A minibinder against small nuclear ribonucleoprotein F

Small nuclear ribonucleoprotein F is one of the Sm proteins that form a ring around spliceosomal RNAs. Here it was the target of a 94-residue minibinder.

Target sequence: MSLPLNPKPFLNGLTGKPVMVKLKWGMEYKGYLVSVDGYMNMQLANTEDYIDGALSGHLGDVLIRCNNVRYIRGVEEEEEDGEMRE

Starting binder: SEYTLEEVKQMIREEIKILRKNGYIDEAETLEDVLKVLDEEPNRDLLFEVSDTVEILLAGDYLTIFFFEIEPGKSPEEKPPKFNYKVLKILKNQ

Structure prediction before any mutation:
């Protein structure tokens, strides 16, 4: 990654990929980043809810307001699968 | 603009003190999480939401701080906020 002068390219690079979003309330959402708008609000698909690292539920499509996010990161897929679509 | 990892961590520790002294506890806790990531997962790319007006991006060798200006009466849904930034390049100790 080159010199990051804007958070938008980081988020655009995660679009279509699995991500983990930590919320300010302490729960984590894991899903595929479908879209990020110009205000950095996020839409996730196939979203799973995690509490203390344990799967708590399945949420499907979720809209996350940017001001509710503690942080977001990509989730790396298993190398042994070797392909994006398992 | 190049800093050692320990210099960056010390700058964050000093900011945490200021935030706690002034009652900004949630912001201080988020910066404590930044310190934890720098110690435990220094190669992970993460975007932290420190406050409504401050974000931190850890990406590659850089820690970038974004300072957002929110217009009164406007929401992020109406108009994307303007921002400034500060870049800290973290020297890897190789």
């Amino acid at each position: 990654m080159s010199l990051p002068l804007n958070p938008k390219p980081f988020l655009n690079g995660l679009t279509g990929k699995p991500v983990m979003v930590k919320l300010k309330w302490g729960m984590e959402y894991k899903g595929y980043l479908v879209s990020v708008d110009g205000y950095m609000n996020m839409q996730l698909a196939n979203t799973e809810d995690y509490i203390d690292g344990a799967l708590s539920g399945h949420l499907g499509d979720v809209l996350i307001r940017c001001n509710n996010v503690r942080y977001i990161r990509g989730v790396e897929e298993e190398e042994e699968d070797g392909e994006m679509r398992e | 603009s190049e800093y050692t990892l320990e210099e960056v961590k010390q700058m964050i520790r000093e900011e945490i003190k200021i935030l706690r002294k002034n009652g900004y506890i949630d912001e201080a806790e988020t910066l404590e999480d930044v310190l934890k990531v720098l110690d435990e997962e220094p190669n992970r790319d993460l975007l932290f939401e420190v406050s409504d007006t401050v974000e931190i991006l850890l990406a590659g060798d850089y820690l970038t701080i974004f300072f957002f200006e929110i217009e009164p009466g406007k929401s992020p849904e109406e108009k994307p906020p303007k921002f400034n930034y500060k870049v800290l390049k973290i020297l890897k100790n190789q």

The target's site combined an N-terminal loop (L3 to N6), a helix bearing P7, F10 and L11, a patch around Y39 and M40, and the strand from R70 to G74. The binder's first strand paired with that strand through backbone hydrogen bonds. All structures and binding outcomes described here came from computation, and none was measured. Each round was compared with the reference, the best design up to that point, and mutations were carried forward only when they improved on it.

Round 1 introduced D45I in a binder loop, where the aspartate had grazed target F10 and R73. The mutation was predicted to weaken binding. The variant could not be placed reliably on the target, so its contacts offered no explanation, though the loop may have tolerated a branched, nonpolar residue poorly.

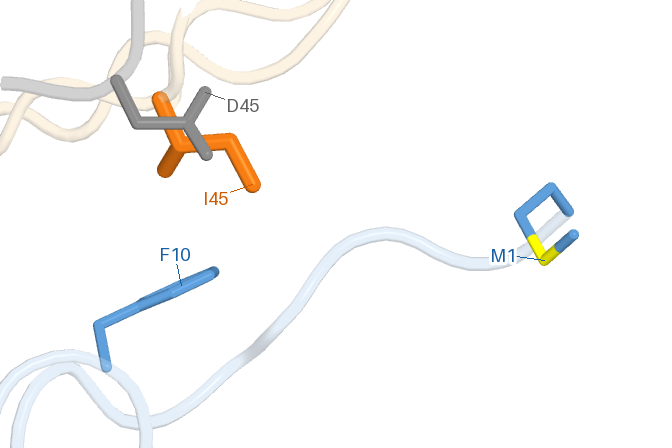
Binder D45I near target M1 and F10, with the old side chain gray, the new one orange and target residues blue. The close-ups each come from a single predicted structure, whose polar contacts are dashed; the discussion ignores those that don't recur across predictions.

In round 2, E77R reversed the charge of a binder loop residue that had no stable contact with the target. Predicted binding was about the same. The arginine found no partner either, and although binder E78 replaced P76 against target Y39, the shift appeared to matter little.

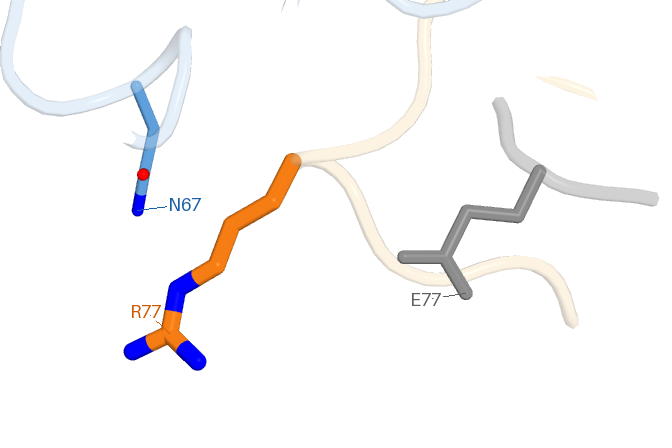
Binder E77R near target N67, with the old binder overlaid on the new pose.

Round 3 combined R44V+F66H. Binder R44 had lain in a loop near the like charge of target R73, while F66, on the third strand, had rested against target L5, N6 and P7. Together they were predicted to weaken binding, and no dependable pose emerged. A more polar ring at 66 may have suited that patch less well, but the effects of the two mutations could not be separated.

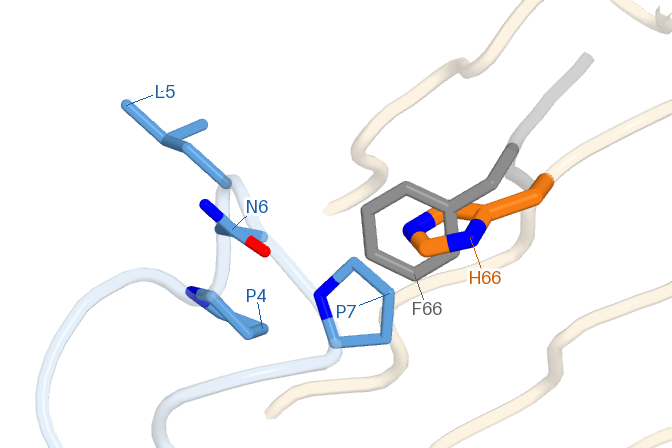
Binder F66H beside target P4, L5, N6 and P7, with the variant overlaid on the earlier pose.

Round 4 tested L47F on the first strand, where the leucine had nestled among target P7, F10, L11 and I72 and shared a backbone hydrogen bond with I72. Modelled binding hardly changed. The phenylalanine kept these contacts and also reached target M40, suggesting that this hydrophobic patch had room for a ring but was already well served by leucine.

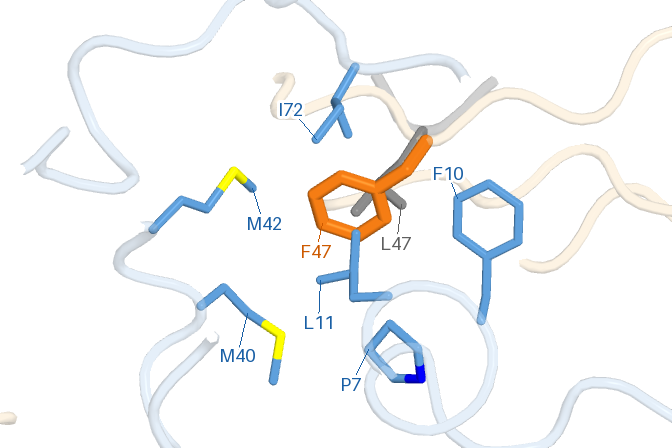
Binder L47F among target P7, F10, L11, M40 and I72.

Round 5 made P76E+K79G in a binder loop, where the proline had leaned on target Y39 and the lysine had only brushed it. The pair was predicted to leave binding much as it was. Neither new residue held a contact, so those earlier contacts with Y39 seemed dispensable.

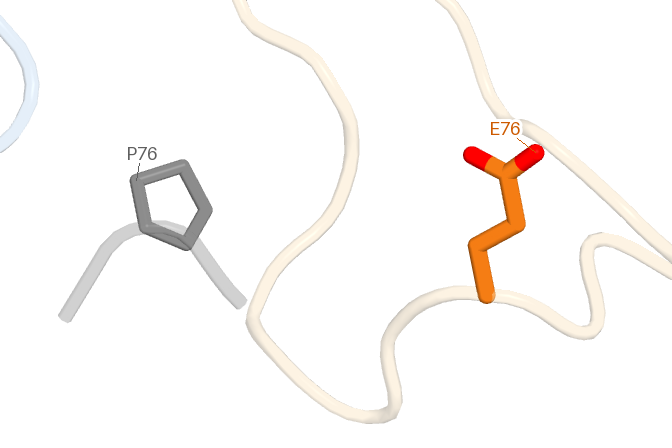
Binder P76E, with the old binder overlaid on the new pose and no target residue near enough to draw.

Round 6 brought F83I to the fourth strand, where the phenylalanine had lain against target N6. This was predicted to strengthen binding, and the variant became the reference. Isoleucine still met N6, while binder F66 reached target P4 and binder E77 hydrogen-bonded to the backbone of target G38. Some other contacts with target P4 and M40 were lost. The smaller side chain may have let the sheet settle more favorably.

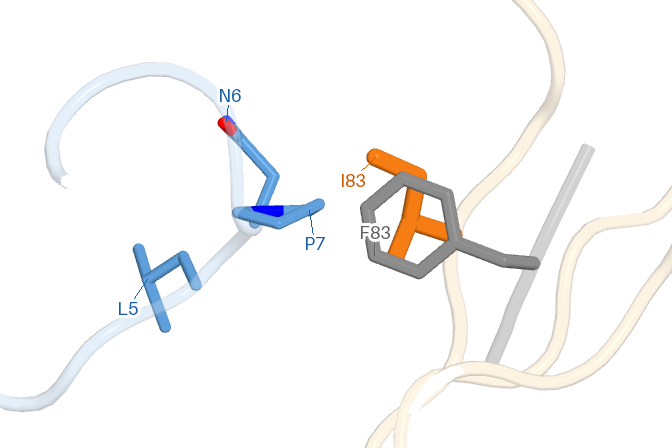
Binder F83I beside target L5, N6 and P7.

In round 7, V87R replaced a fourth-strand valine that now only skimmed target L3. No clear change in binding was predicted. The arginine lay along L3 and hydrogen-bonded to the backbone of target P4, but other binder contacts with target P4 and G38 disappeared, perhaps cancelling the gain.

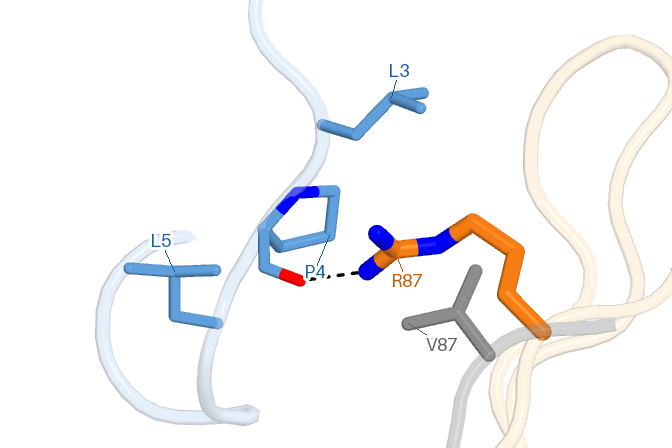
Binder V87R beside target L3, P4 and L5.

Round 8 tested L46F on the first strand, where the leucine had sat against target Y71 and R73. Predicted binding strengthened, and the mutation was carried forward. The phenylalanine had the same partners, and nearby binder R44 gained a hydrogen bond to the backbone of target G74. A flat aromatic ring probably complemented the tyrosine and arginine better than leucine had.

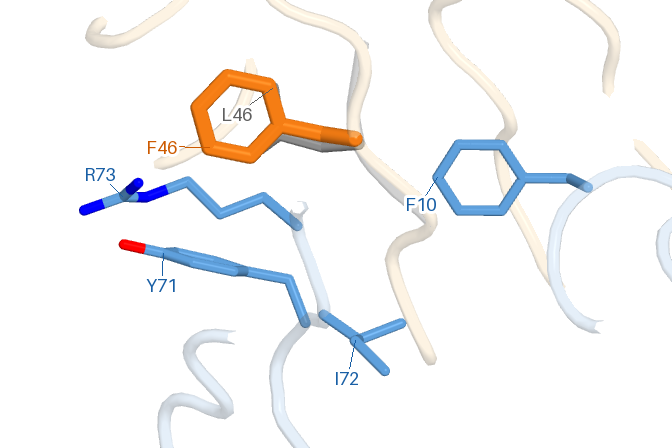
Binder L46F with target F10, Y71, I72 and R73.

Round 9 made E49M farther along that strand. The glutamate had contacted target V69 and formed a backbone hydrogen bond with target R70. The mutation was predicted to strengthen binding and joined the reference. Methionine preserved both contacts, and binder R44 formed a salt bridge with target E76. The likely benefit was an uncharged, flexible side chain in nonpolar surroundings, where a carboxylate is costly to strip of water.

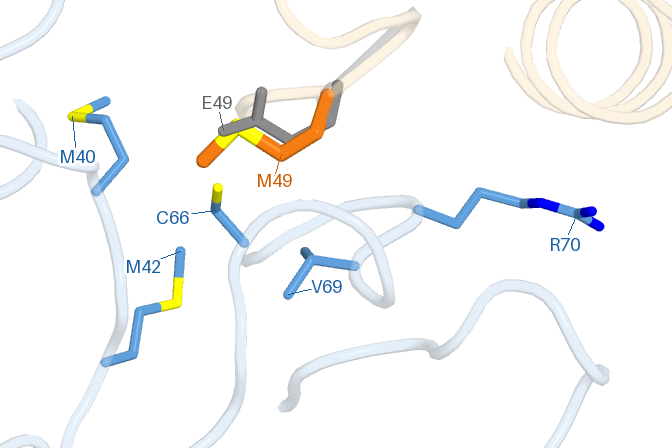
Binder E49M among target M40, M42, C66, V69 and R70.

Round 10 introduced N43M at a binder loop position without a lasting target contact. Binding was predicted to stay about level. The methionine was likewise unengaged, and the salt bridge from binder R44 to target E76 lapsed, which suggested that this bridge contributed little.

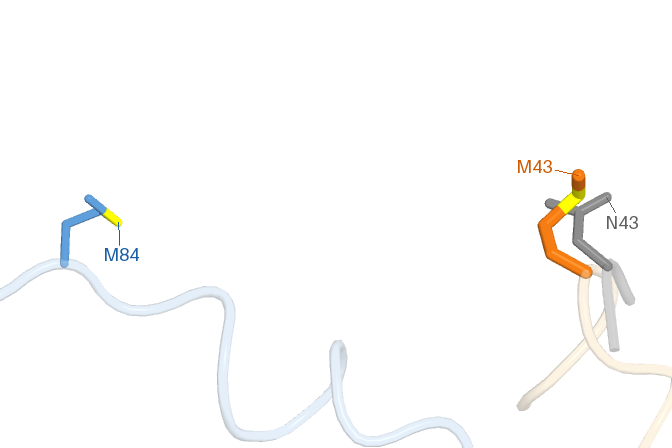
Binder N43M with target M84.

Round 11 paired F48Y+M49D on the first strand. F48 had rested on target Y71, and M49 on target V69. The predicted result was a large weakening of binding. The tyrosine touched target R70 as well as Y71, and the aspartate retained the V69 contact and the backbone bond, but salt bridges from binder D33 to target R70 and from binder R44 to target E76 were lost. A charge in nonpolar surroundings and a disturbance of R70 were both plausible causes.

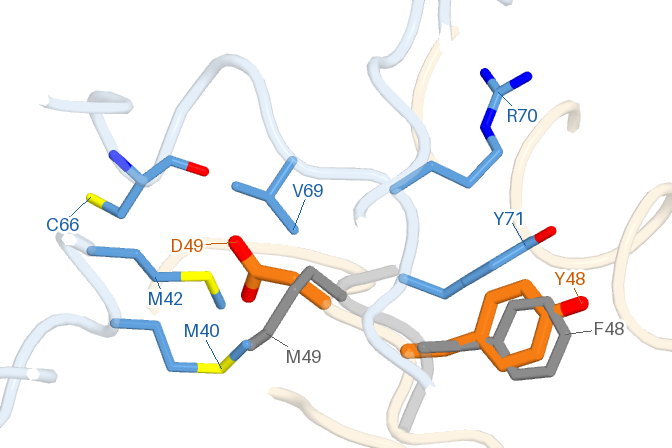
Binder F48Y+M49D with target M40, M42, C66, V69, R70 and Y71.

In round 12, E77D shortened a binder loop residue lying just within reach of target G38. Computed binding was essentially unchanged. The aspartate grazed target Y39 instead, and, as with E77R, the position seemed too peripheral to matter.

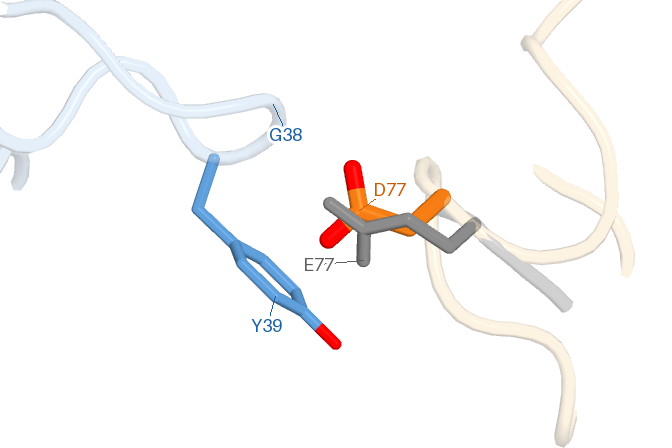
Binder E77D near target G38 and Y39.

Round 13 combined E55Q+I70Y. Binder E55, on the second strand, had lightly touched target P7 and M40, while binder I70, in a loop, had no regular partner. The pair was predicted to strengthen binding, and both mutations were kept. The glutamine made the same faint contacts, and the tyrosine just reached target G38. Removing a charge beside nonpolar residues may have helped, as may the added ring, but neither was tested alone.

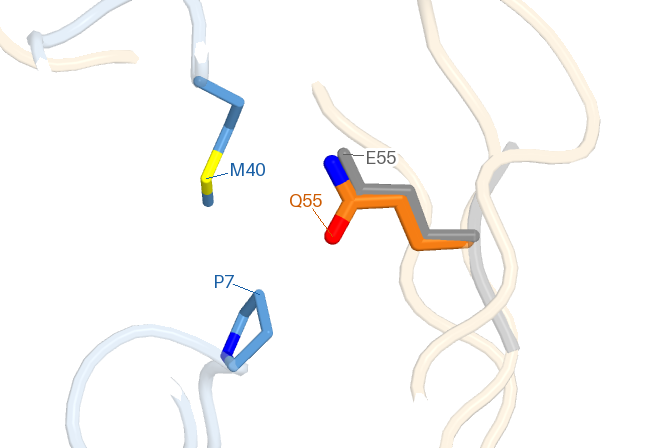
Binder E55Q beside target P7 and M40.

Round 14 applied V87R to the new reference, in which the valine had no consistent target contact. Predicted binding neither rose nor fell appreciably. The arginine lay against target L3 and P4 and again bonded to the P4 backbone. Such contacts at the rim may have been worth little in competition with water.

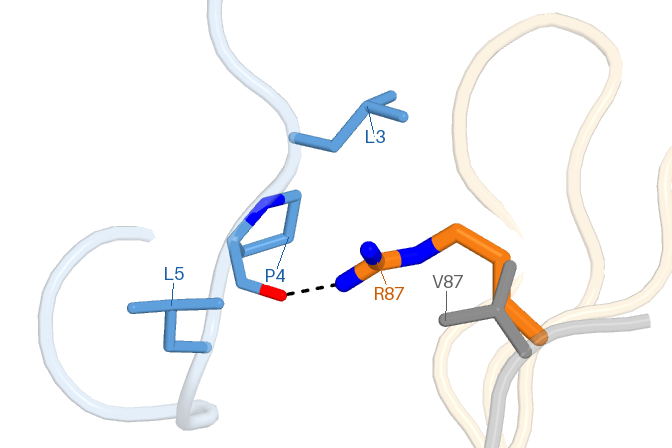
Binder V87R with target L3, P4 and L5.

Round 15 made M49D alone, replacing the methionine that lay against target V69. It was predicted to weaken binding. The aspartate kept the backbone bond to target R70 but no longer packed against V69, and binder R44 lost its bond to target G74. This supported a preference for a nonpolar side chain at 49. The larger loss in round 11 hinted at an added cost from F48Y, although the references differed.

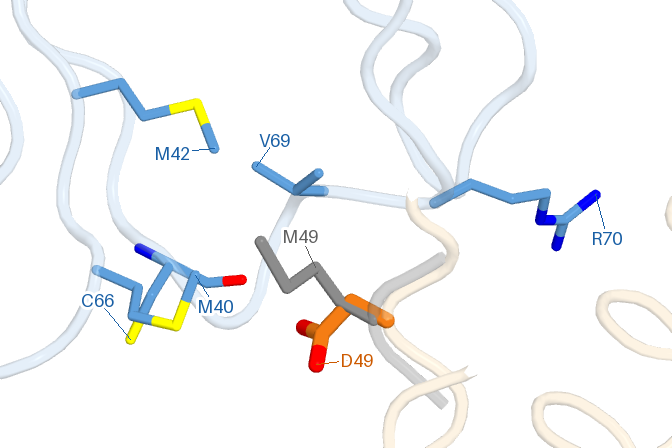
Binder M49D among target M40, M42, C66, V69 and R70.

Round 16 tested Y70E+K74Y at binder loop positions that had brushed target G38 and Y39, respectively. Weaker binding was predicted. The glutamate held no contact, the new tyrosine only skimmed Y39, and packing was lost between binder P76 and target G38 and between binder D33 and target R70. Losing the ring at 70 would have fitted round 13, but K74Y could equally have been responsible.

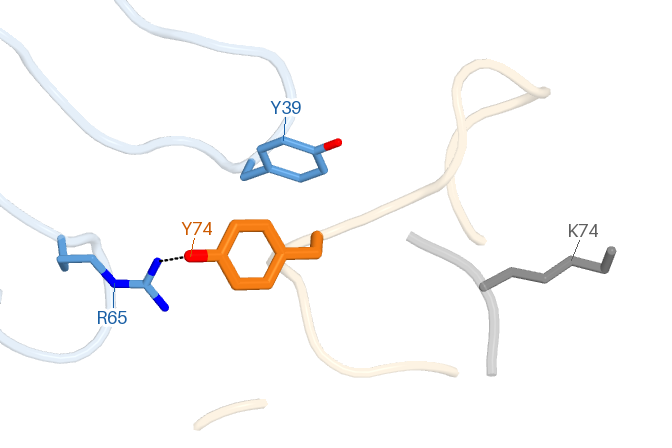
Binder K74Y near target Y39 and R65, with the old binder overlaid on the new pose.

Round 17 placed A59E on the second strand, where the alanine had made no persistent contact. The mutation was predicted to have little effect on binding. The glutamate only approached the edge of target F10 and probably remained in water.

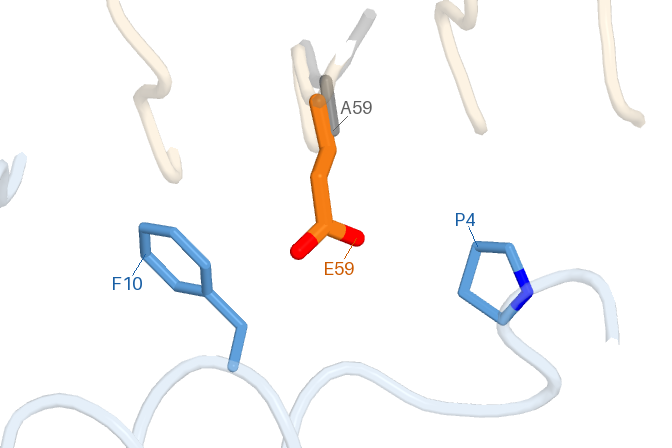
Binder A59E near target P4 and F10.

The best design overall was the reference from round 13, carrying L46F+E49M+E55Q+I70Y+F83I. It was predicted to bind far more strongly than the starting binder, and its interface was modelled with confidence.

Final binder: SEYTLEEVKQMIREEIKILRKNGYIDEAETLEDVLKVLDEEPNRDFLFMVSDTVQILLAGDYLTIFFFEYEPGKSPEEKPPKINYKVLKILKNQ

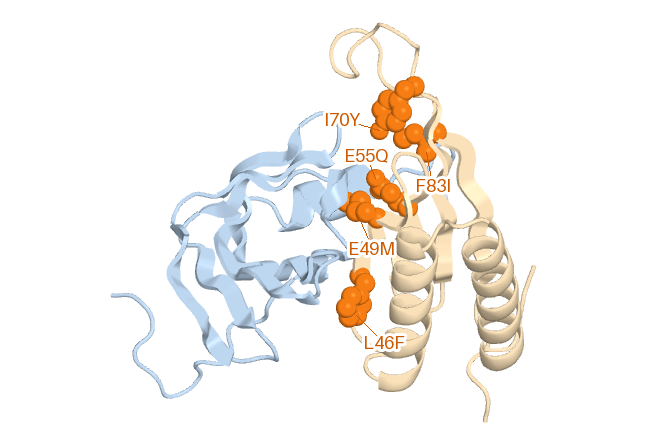
The final complex, with the target pale blue, the binder pale orange and side chains that differ from the start as orange spheres.

The predictions favored a binder whose first strand paired with the backbone of target R70 and I72 and carried hydrophobic side chains. That meant an aromatic ring at 46 against target Y71 and R73, leucine or phenylalanine at 47 against the target helix, phenylalanine at 48 on target Y71, and methionine at 49 beside target V69. Along the target's N-terminal loop, the best design retained binder F66 and did better with isoleucine than phenylalanine at 83. Glutamine at 55 and tyrosine at 70 were favored as a pair. Around this core, binder E29 and D33 formed salt bridges with target R70, though neither was varied.

The changes to avoid were an acidic residue at binder position 49, isoleucine in place of D45, and the combinations R44V+F66H and Y70E+K74Y. The substitutions tried at peripheral binder positions 43, 59, 76, 77, 79 and 87 brought no predicted benefit, even when they added contacts.